# Swapping residues in a minibinder against a WGR domain-containing protein

The target is a WGR domain-containing protein from the Brucella/Ochrobactrum group.

Target sequence, possibly a single domain of the protein: MTATILNISPARSGAGNVKAYFDVQLDSGLKLYRLRLTQGRNGYRVYGPRDQFGDTVTLPIALADQLAIIAKGAVANHGCS

Starting minibinder sequence: SSPVDREIFESAIRYFRRLAEKTGKPFEELTSRVFSTVGPPEETQKKLRKEFAEIYKKVQKAKQ

Computed backbone of the complex, before any changes:
């Protein structure tokens, strides 16, 4: 499974445990917008887009883990593509 | 489409079906938000509409 970061923006202060928002394109061509990179006690996690009623999609665990690794690296290297 | 794509769309279908029940809005009105959230390219839209219809039928049958 591979995925390409399309956009990533560090979250501003006041976003709680959300560290960044990002868009990806999966190998299938499927695009997902405004995924959330969060940092908790057990490290980084990725969640689907959220609206006022909750998370609109649930990512499979293996995909979420891969996206957390990719997004963590992208945030750490912000300003470099 | 891939099993990963199917799982993502199944979760979205379940979420928007529950939202339609909660709000009283038609499911068709809410499904446009799936494409805004996911944002598929044109070629993928044709595949997703076909799979979306298949998944929707399965979710409705499983509810009963």
């Amino acid at each position: 499974m591979t995925a390409t970061i399309l956009n990533i923006s560090p979250a501003r202060s006041g976003a709680g445990n959300v560290k960044a928002y990002f868009d990806v394109q999966l190998d299938s061509g499927l695009k997902l917008y405004r995924l959330r990179l969060t940092q908790g006690r057990n490290g980084y996690r990725v969640y689907g887009p959220r609206d006022q009623f909750g998370d609109t999609v649930t990512l499979p665990i293996a995909l979420a883990d891969q996206l957390a690794i990719i997004a963590k690296g992208a945030v750490a290297n912000h300003g470099c593509s | 489409s891939s099993p990963v794509d199917r799982e993502i769309f199944e979760s979205a279908i379940r979420y928007f079906r529950r939202l339609a029940e909660k709000t009283g809005k038609p499911f068709e009105e809410l499904t446009s938000r799936v494409f805004s959230t996911v944002g598929p390219p044109e070629e993928t839209q044709k595949k997703l509409r076909k799979e979306f219809a298949e998944i929707y039928k399965k979710v409705q049958k499983a509810k009963q």

Every structure and outcome here is a computed prediction, and none has been checked by experiment.

## Helix 1 and its neighboring helices

What does L19I do in the binder's first helix? It is predicted to be neutral, so the starting sequence remains the working design, the one on which each mutant is built. Binder Leu19 rests against target Phe53. Isoleucine is just as large and hydrophobic and might serve equally well, but the model cannot place this mutant reliably, so its contacts are unknown.

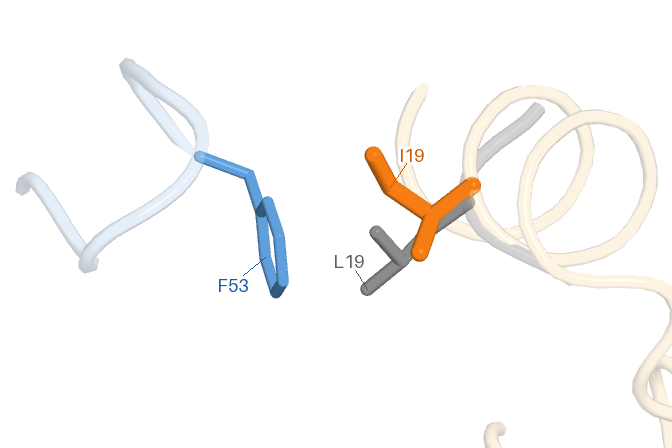
L19I beside target Phe53, with the old side chain in gray, the new one in orange and the target in blue. In every panel, a dashed line is a polar contact in that particular model; some don't hold up in repeat predictions, and the text doesn't count them.

How does the binder's second helix take a proline, E28P? The mutant scores level with the working design and is set aside. Binder Glu28 has no lasting contact with the target, so there may be little to lose, although the mutant's position on the target is uncertain.

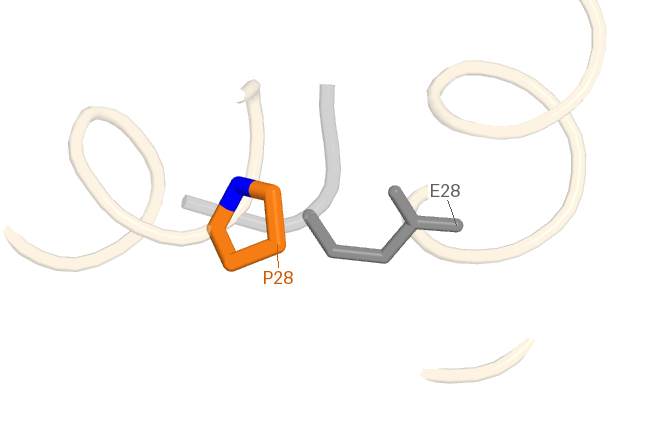
E28P, with no target residue near enough to be drawn.

What follows from S11A, in the middle of helix 1? Predicted affinity falls, and serine stays. Binder Ser11 lies against target Val57 and Thr58 and hydrogen-bonds to the backbone of the latter. Alanine lacks the hydroxyl for that bond, which is the likely cost, though no dependable model of the new complex is available to confirm it.

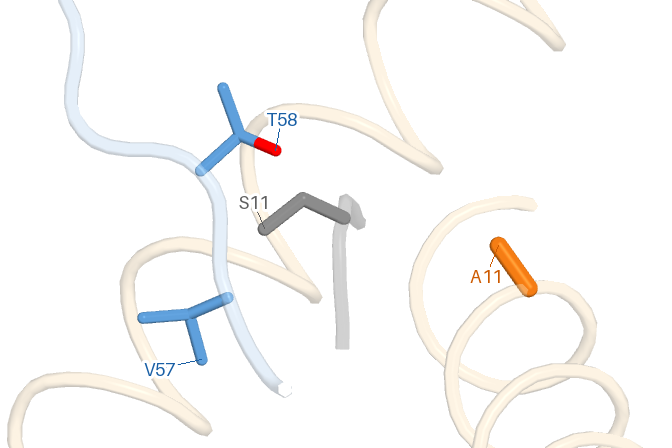
S11A overlaid on the earlier design's pose, with target Val57 and Thr58.

And if S11M comes together with L48R, in helix 3? This mutant is less likely to bind, by the model. Methionine cannot reproduce binder Ser11's bond to the backbone of target Thr58, while arginine brings a charge where binder Leu48 grazes target Leu30. Either could be responsible, and the mutant settles into no clear binding arrangement.

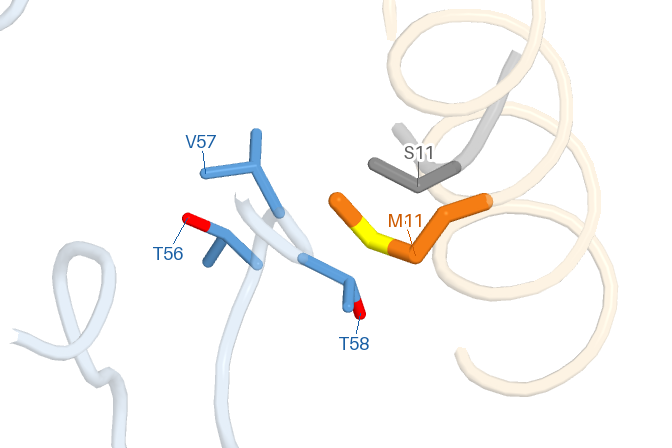
S11M superimposed on the earlier design's pose, near target Thr56, Val57 and Thr58.

Does S36L, in helix 2, make a difference? Predicted affinity holds about steady, and the swap is not kept. Like the serine before it, binder Leu36 only brushes target Tyr33, so the added hydrophobic surface apparently finds little to cover. Elsewhere, binder Tyr15 stops packing against target Asp51, at no evident cost.

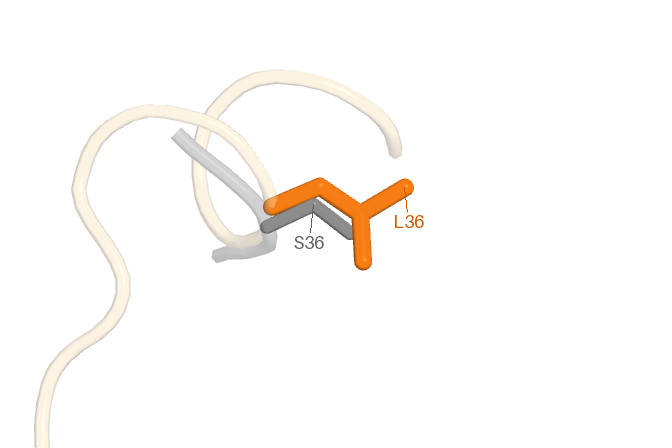
S36L, with no target residue within drawing range.

What happens when E7D shortens an acidic side chain in helix 1? The swap is predicted to be neutral, and glutamate remains. Binder Glu7 leans on target Pro60, whereas aspartate, shorter by a methylene, keeps no regular contact with the target. That contact therefore seems to contribute little.

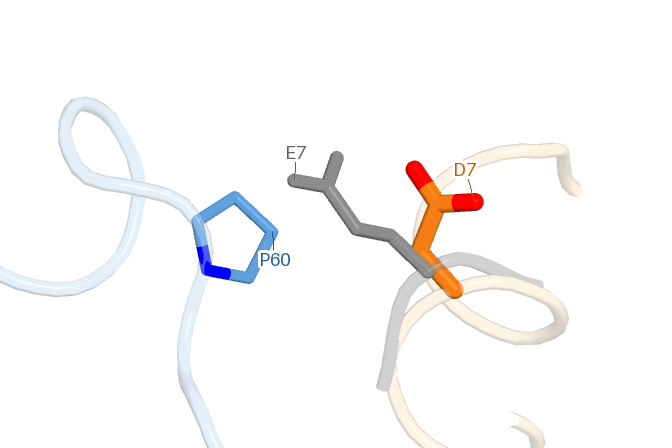
E7D next to target Pro60.

How do the same positions respond to E7Q with S36Y? The pair scores about the same as the working design, which is unchanged. Binder Gln7 meets target Pro60 as glutamate does, and binder Tyr36, for all its bulk, still only skims target Tyr33. Neither the charge at position 7 nor the size at position 36 appears to matter much.

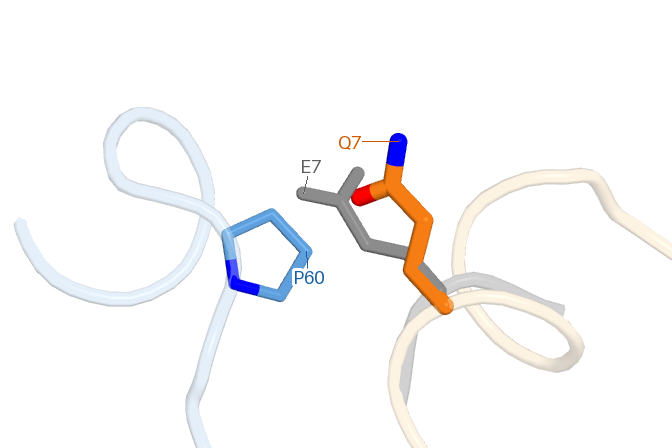
E7Q alongside target Pro60.

What is the effect of introducing arginines into helix 1 through S11R and K22R? Together they are predicted to be deleterious, and both are dropped. Binder Lys22 makes only glancing contact with target Phe53, and arginine preserves its charge. S11R is more drastic, putting a long, charged chain where a small serine fits against target Val57 and Thr58. It is the likelier cause, but the swaps are not separated and the mutant's placement is unreliable.

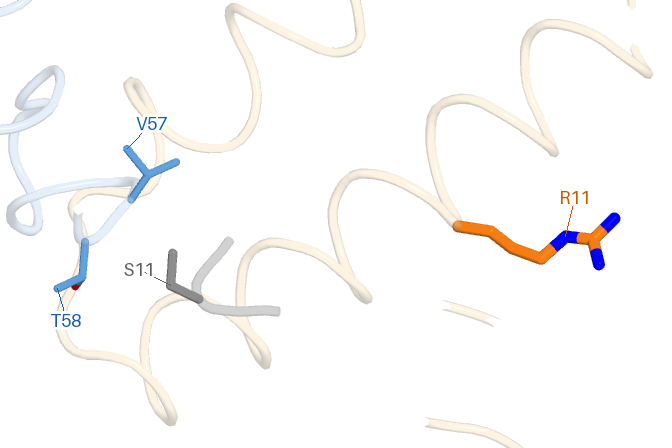
S11R laid over the earlier design's pose, with target Val57 and Thr58.

## Around the target's strand and the loop before it

How does S11Y fare alongside V38T, in the loop after helix 2? The mutant scores below the working design. Tyrosine has a hydroxyl, but probably holds it too far out to replace binder Ser11's bond to target Thr58. Threonine keeps the shape of binder Val38 but adds polarity where valine meets target Leu30 and Leu32. Without a trustworthy pose, both explanations remain open.

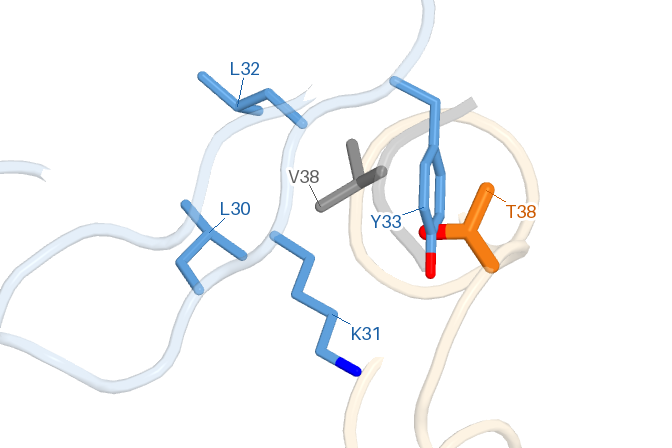
V38T overlaid on the earlier design's pose, with target Leu30, Lys31, Leu32 and Tyr33.

What comes of D5M with F9A, early in helix 1? The combination is predicted to destabilize the complex and is discarded. Binder Asp5 hydrogen-bonds to target Ser28, and both it and binder Phe9 press against target Leu30. Methionine is a poor hydrogen-bond partner and alanine covers far less than a phenyl ring, so either could loosen this patch. The model gives no firm picture of the new contacts.

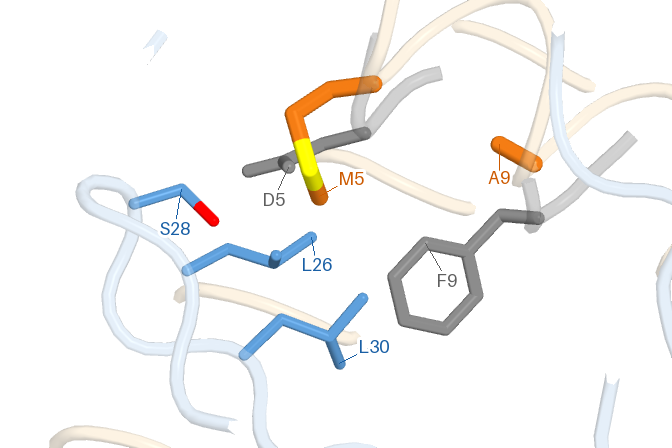
D5M and F9A near target Leu26, Ser28 and Leu30.

Does S2D, at the binder's amino terminus, change anything? By the model, the mutant is about as likely to bind as before, so serine is retained. Binder Ser2 hardly reaches target Ser28, and aspartate sits more closely against it. A small contact made by a terminal loop is presumably worth little.

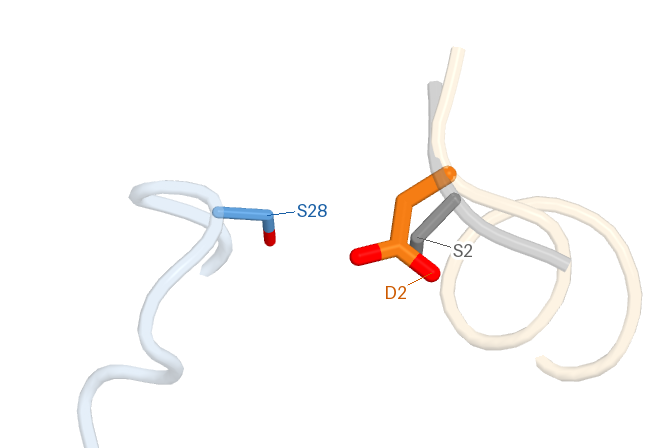
S2D beside target Ser28.

What happens when G39E adds a side chain to the loop after helix 2? Predicted affinity rises, and this mutant becomes the working design. Binder Gly39 only grazes target Lys31 and Tyr33. Glu39 lies against both, hydrogen-bonds to the tyrosine, and forms a backbone-to-backbone hydrogen bond with the lysine, which belongs to a target strand. Binder Ile8 also gains contact with target Leu59. Glutamate is less flexible than glycine, so it may help hold the loop along the strand as well as supplying contacts of its own.

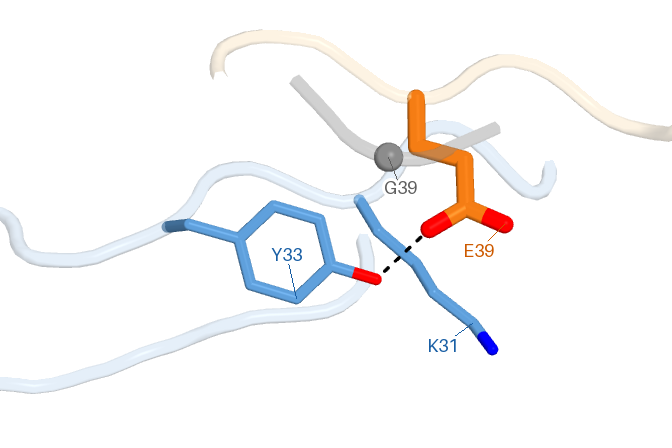
G39E with target Lys31 and Tyr33.

## The target loop around Asp51 and Phe53

With Glu39 in the binder, what do D5E and Y15R do in helix 1? The mutant scores far above the working design and replaces it, carrying both swaps forward. Binder Glu5 keeps aspartate's hydrogen bond to target Ser28 and its contact with target Leu30. Binder Tyr15 hydrogen-bonds to target Asp51 and spreads over target Asp51, Phe53, Asp55 and Thr56, whereas Arg15 forms a salt bridge with Asp51 and rests on Thr56.

Other contacts shift too. Binder Val4, Ile8 and Arg18 gain target Leu63, Leu30 and Phe53, respectively, while binder Ile8, Phe16 and Val38 lose target Leu59, Thr56 and Leu30. A positive charge facing an acidic loop is an appealing explanation, but neither swap is tested alone.

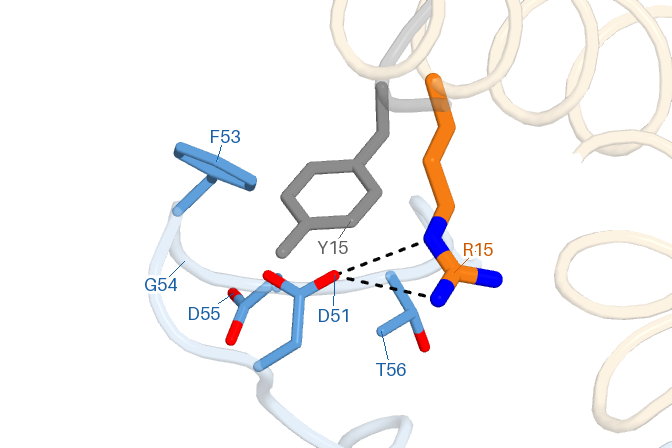
Y15R against the target loop, showing Asp51, Phe53, Gly54, Asp55 and Thr56.

What if V4Y, at the start of helix 1, is combined with the reversal R15Y? Predicted affinity falls steeply, and neither swap is kept. Binder Tyr4 touches target Met1, Pro60 and Leu63, just as valine does. Binder Tyr15 trades the salt bridge for a hydrogen bond to target Asp51 and lies broadly across that loop. Binder Arg18 and Lys22 both lose target Phe53, binder Ile8 moves from target Leu30 back to Leu59, and binder Val38 regains target Leu30. This fits the idea that charge pairing at position 15 is worth more than broad packing, though the bulk of Tyr4 may share the blame.

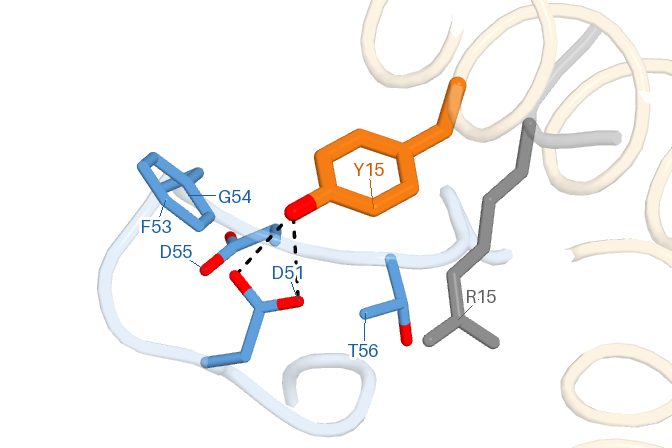
R15Y with target Asp51 and the stretch from Phe53 to Thr56.

How does T37I, at the end of helix 2, turn out? It is predicted to stabilize the complex and joins the working design. Binder Thr37 makes a main-chain hydrogen bond with the backbone of target Tyr33 and touches target Pro49. Ile37 preserves these and also reaches target Arg34, Thr56 and Val57, while binder Arg18 gains a hydrogen bond to the backbone of target Phe53. Isoleucine is branched like threonine but larger and nonpolar, so it probably fills this space more completely.

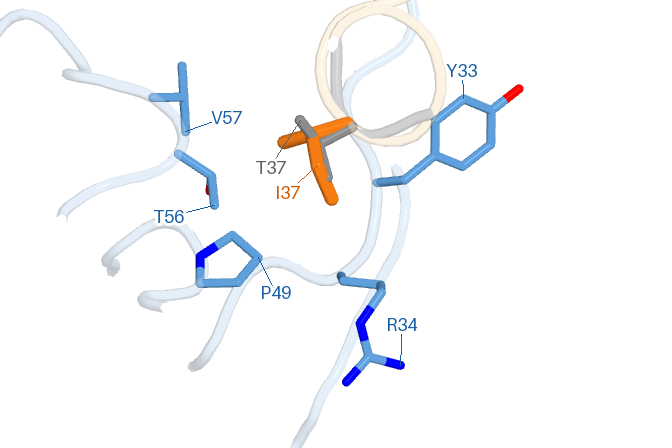
T37I among target Tyr33, Arg34, Pro49, Thr56 and Val57.

What is the result of L19S, back in helix 1? The swap is predicted to be strongly deleterious, so leucine stays. Binder Leu19 sits against the ring of target Phe53, but the small, polar serine finds no consistent partner. Binder Arg18 also loses a hydrogen bond to the backbone of target Asp55, and binder Ile37 loses target Arg34 and Val57. Since isoleucine is tolerated here in the starting design, the position seems to need hydrophobic bulk, perhaps to keep the target loop seated.

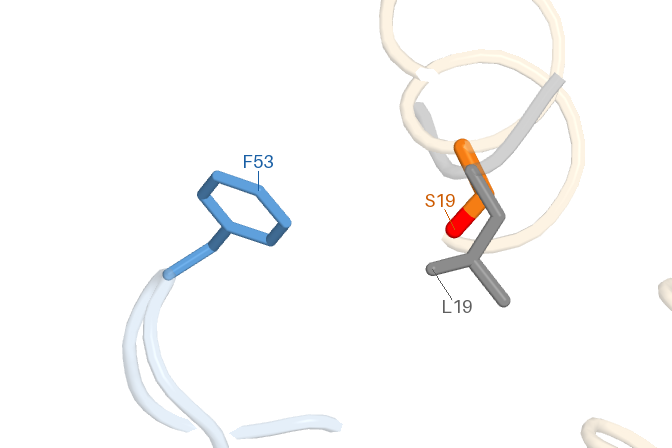
L19S next to target Phe53.

## Helix 2 and the start of helix 1

What does removing a side chain with S36G do? Predicted affinity is essentially unchanged, and the working design stands. Binder Gly36 has the same faint contact with target Tyr33 as serine. With leucine and tyrosine also tolerated in earlier mutants, this side chain appears to have little role at the interface.

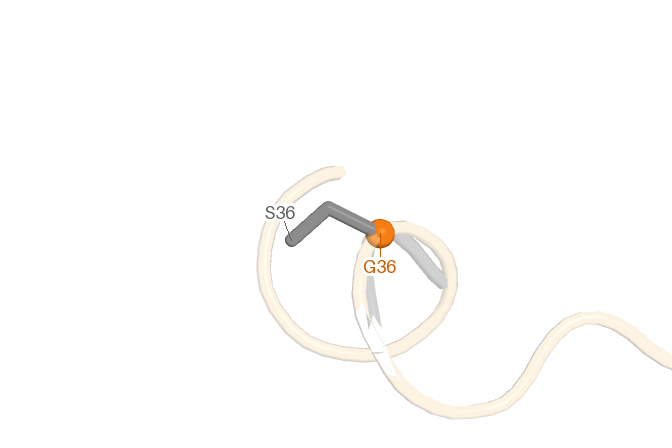
S36G, with no target residue close enough to show.

How does V4L fare when paired with F35A, in helix 2? The model makes this mutant less likely to bind, and it is set aside. Binder Leu4 keeps target Met1 and Pro60 but loses Leu63, while binder Ala35 brushes target Tyr33 much as phenylalanine does. Binder Arg18 loses its bond to the backbone of target Asp55, and binder Glu39 no longer packs against target Lys31. Removing the ring might disturb the binder's own packing, but the contacts do not establish which swap is responsible.

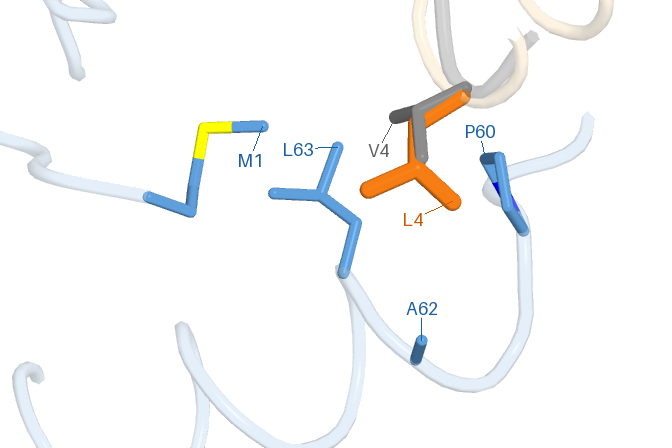
V4L near target Met1, Pro60, Ala62 and Leu63.

And what of V4Q on its own? It scores on a par with the working design, which keeps its valine. Binder Gln4 retains target Met1 and Pro60 and gives up Leu63, as leucine does. Losing that contact thus seems harmless in itself, which points toward F35A in the previous mutant without proving it.

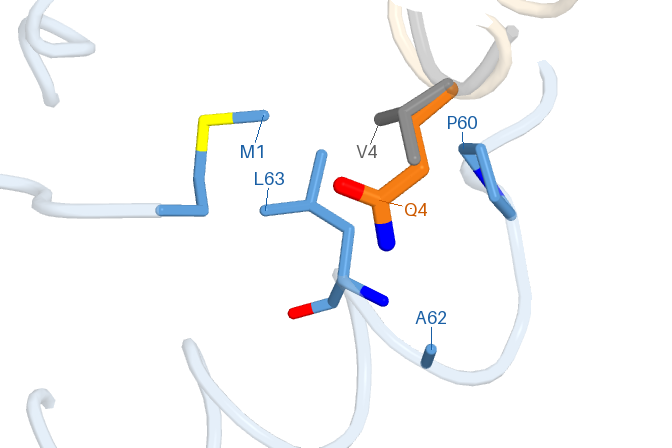
V4Q with target Met1, Pro60, Ala62 and Leu63.

## The interface as a whole

The best design carries D5E, Y15R, T37I and G39E. It scores far above the starting design, and its interface is predicted with confidence.

Final sequence: SSPVEREIFESAIRRFRRLAEKTGKPFEELTSRVFSIVEPPEETQKKLRKEFAEIYKKVQKAKQ

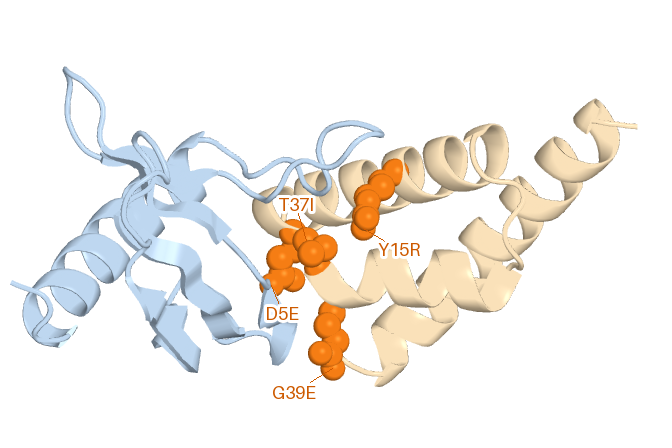
The final complex, with the target in pale blue, the binder in pale orange and the side chains that differ from the start as orange spheres.

At the target loop spanning Asp51 to Thr58, the predictions favor positive charge beside hydrophobic bulk. Binder Arg15 pairs with target Asp51, although its benefit is seen only together with Glu5. Binder position 19 calls for a leucine-sized nonpolar group against target Phe53, which binder Arg18, Lys22 and Thr23 also touch, with Arg18 bonding to the loop's backbone. Binder position 11 is best left as serine, small and able to bond to the backbone of target Thr58.

Along the target's strand, the model prefers backbone pairing supported by side-chain packing. Binder Ile37 bonds to the backbone of target Tyr33 while its branched, nonpolar side chain reaches target Pro49, Thr56 and Val57. Binder Glu39 bonds to target Lys31 and Tyr33. Hydrophobic binder residues Ile8, Phe9, Val38 and Pro40 cover the patch formed by target Leu30 and Leu32, and an acidic side chain at binder position 5 supplies the hydrogen bond to target Ser28.

Binder positions 2, 7 and 36 appear tolerant of the swaps tried, and position 4 accepts glutamine. The predictions argue against replacing binder Ser11, putting a small polar residue at position 19, or returning to threonine at 37 or glycine at 39. On the weaker evidence of paired swaps, they also discourage tyrosine at binder positions 4 and 15, methionine at 5, threonine at 38, and trimming Phe9 or Phe35 to alanine.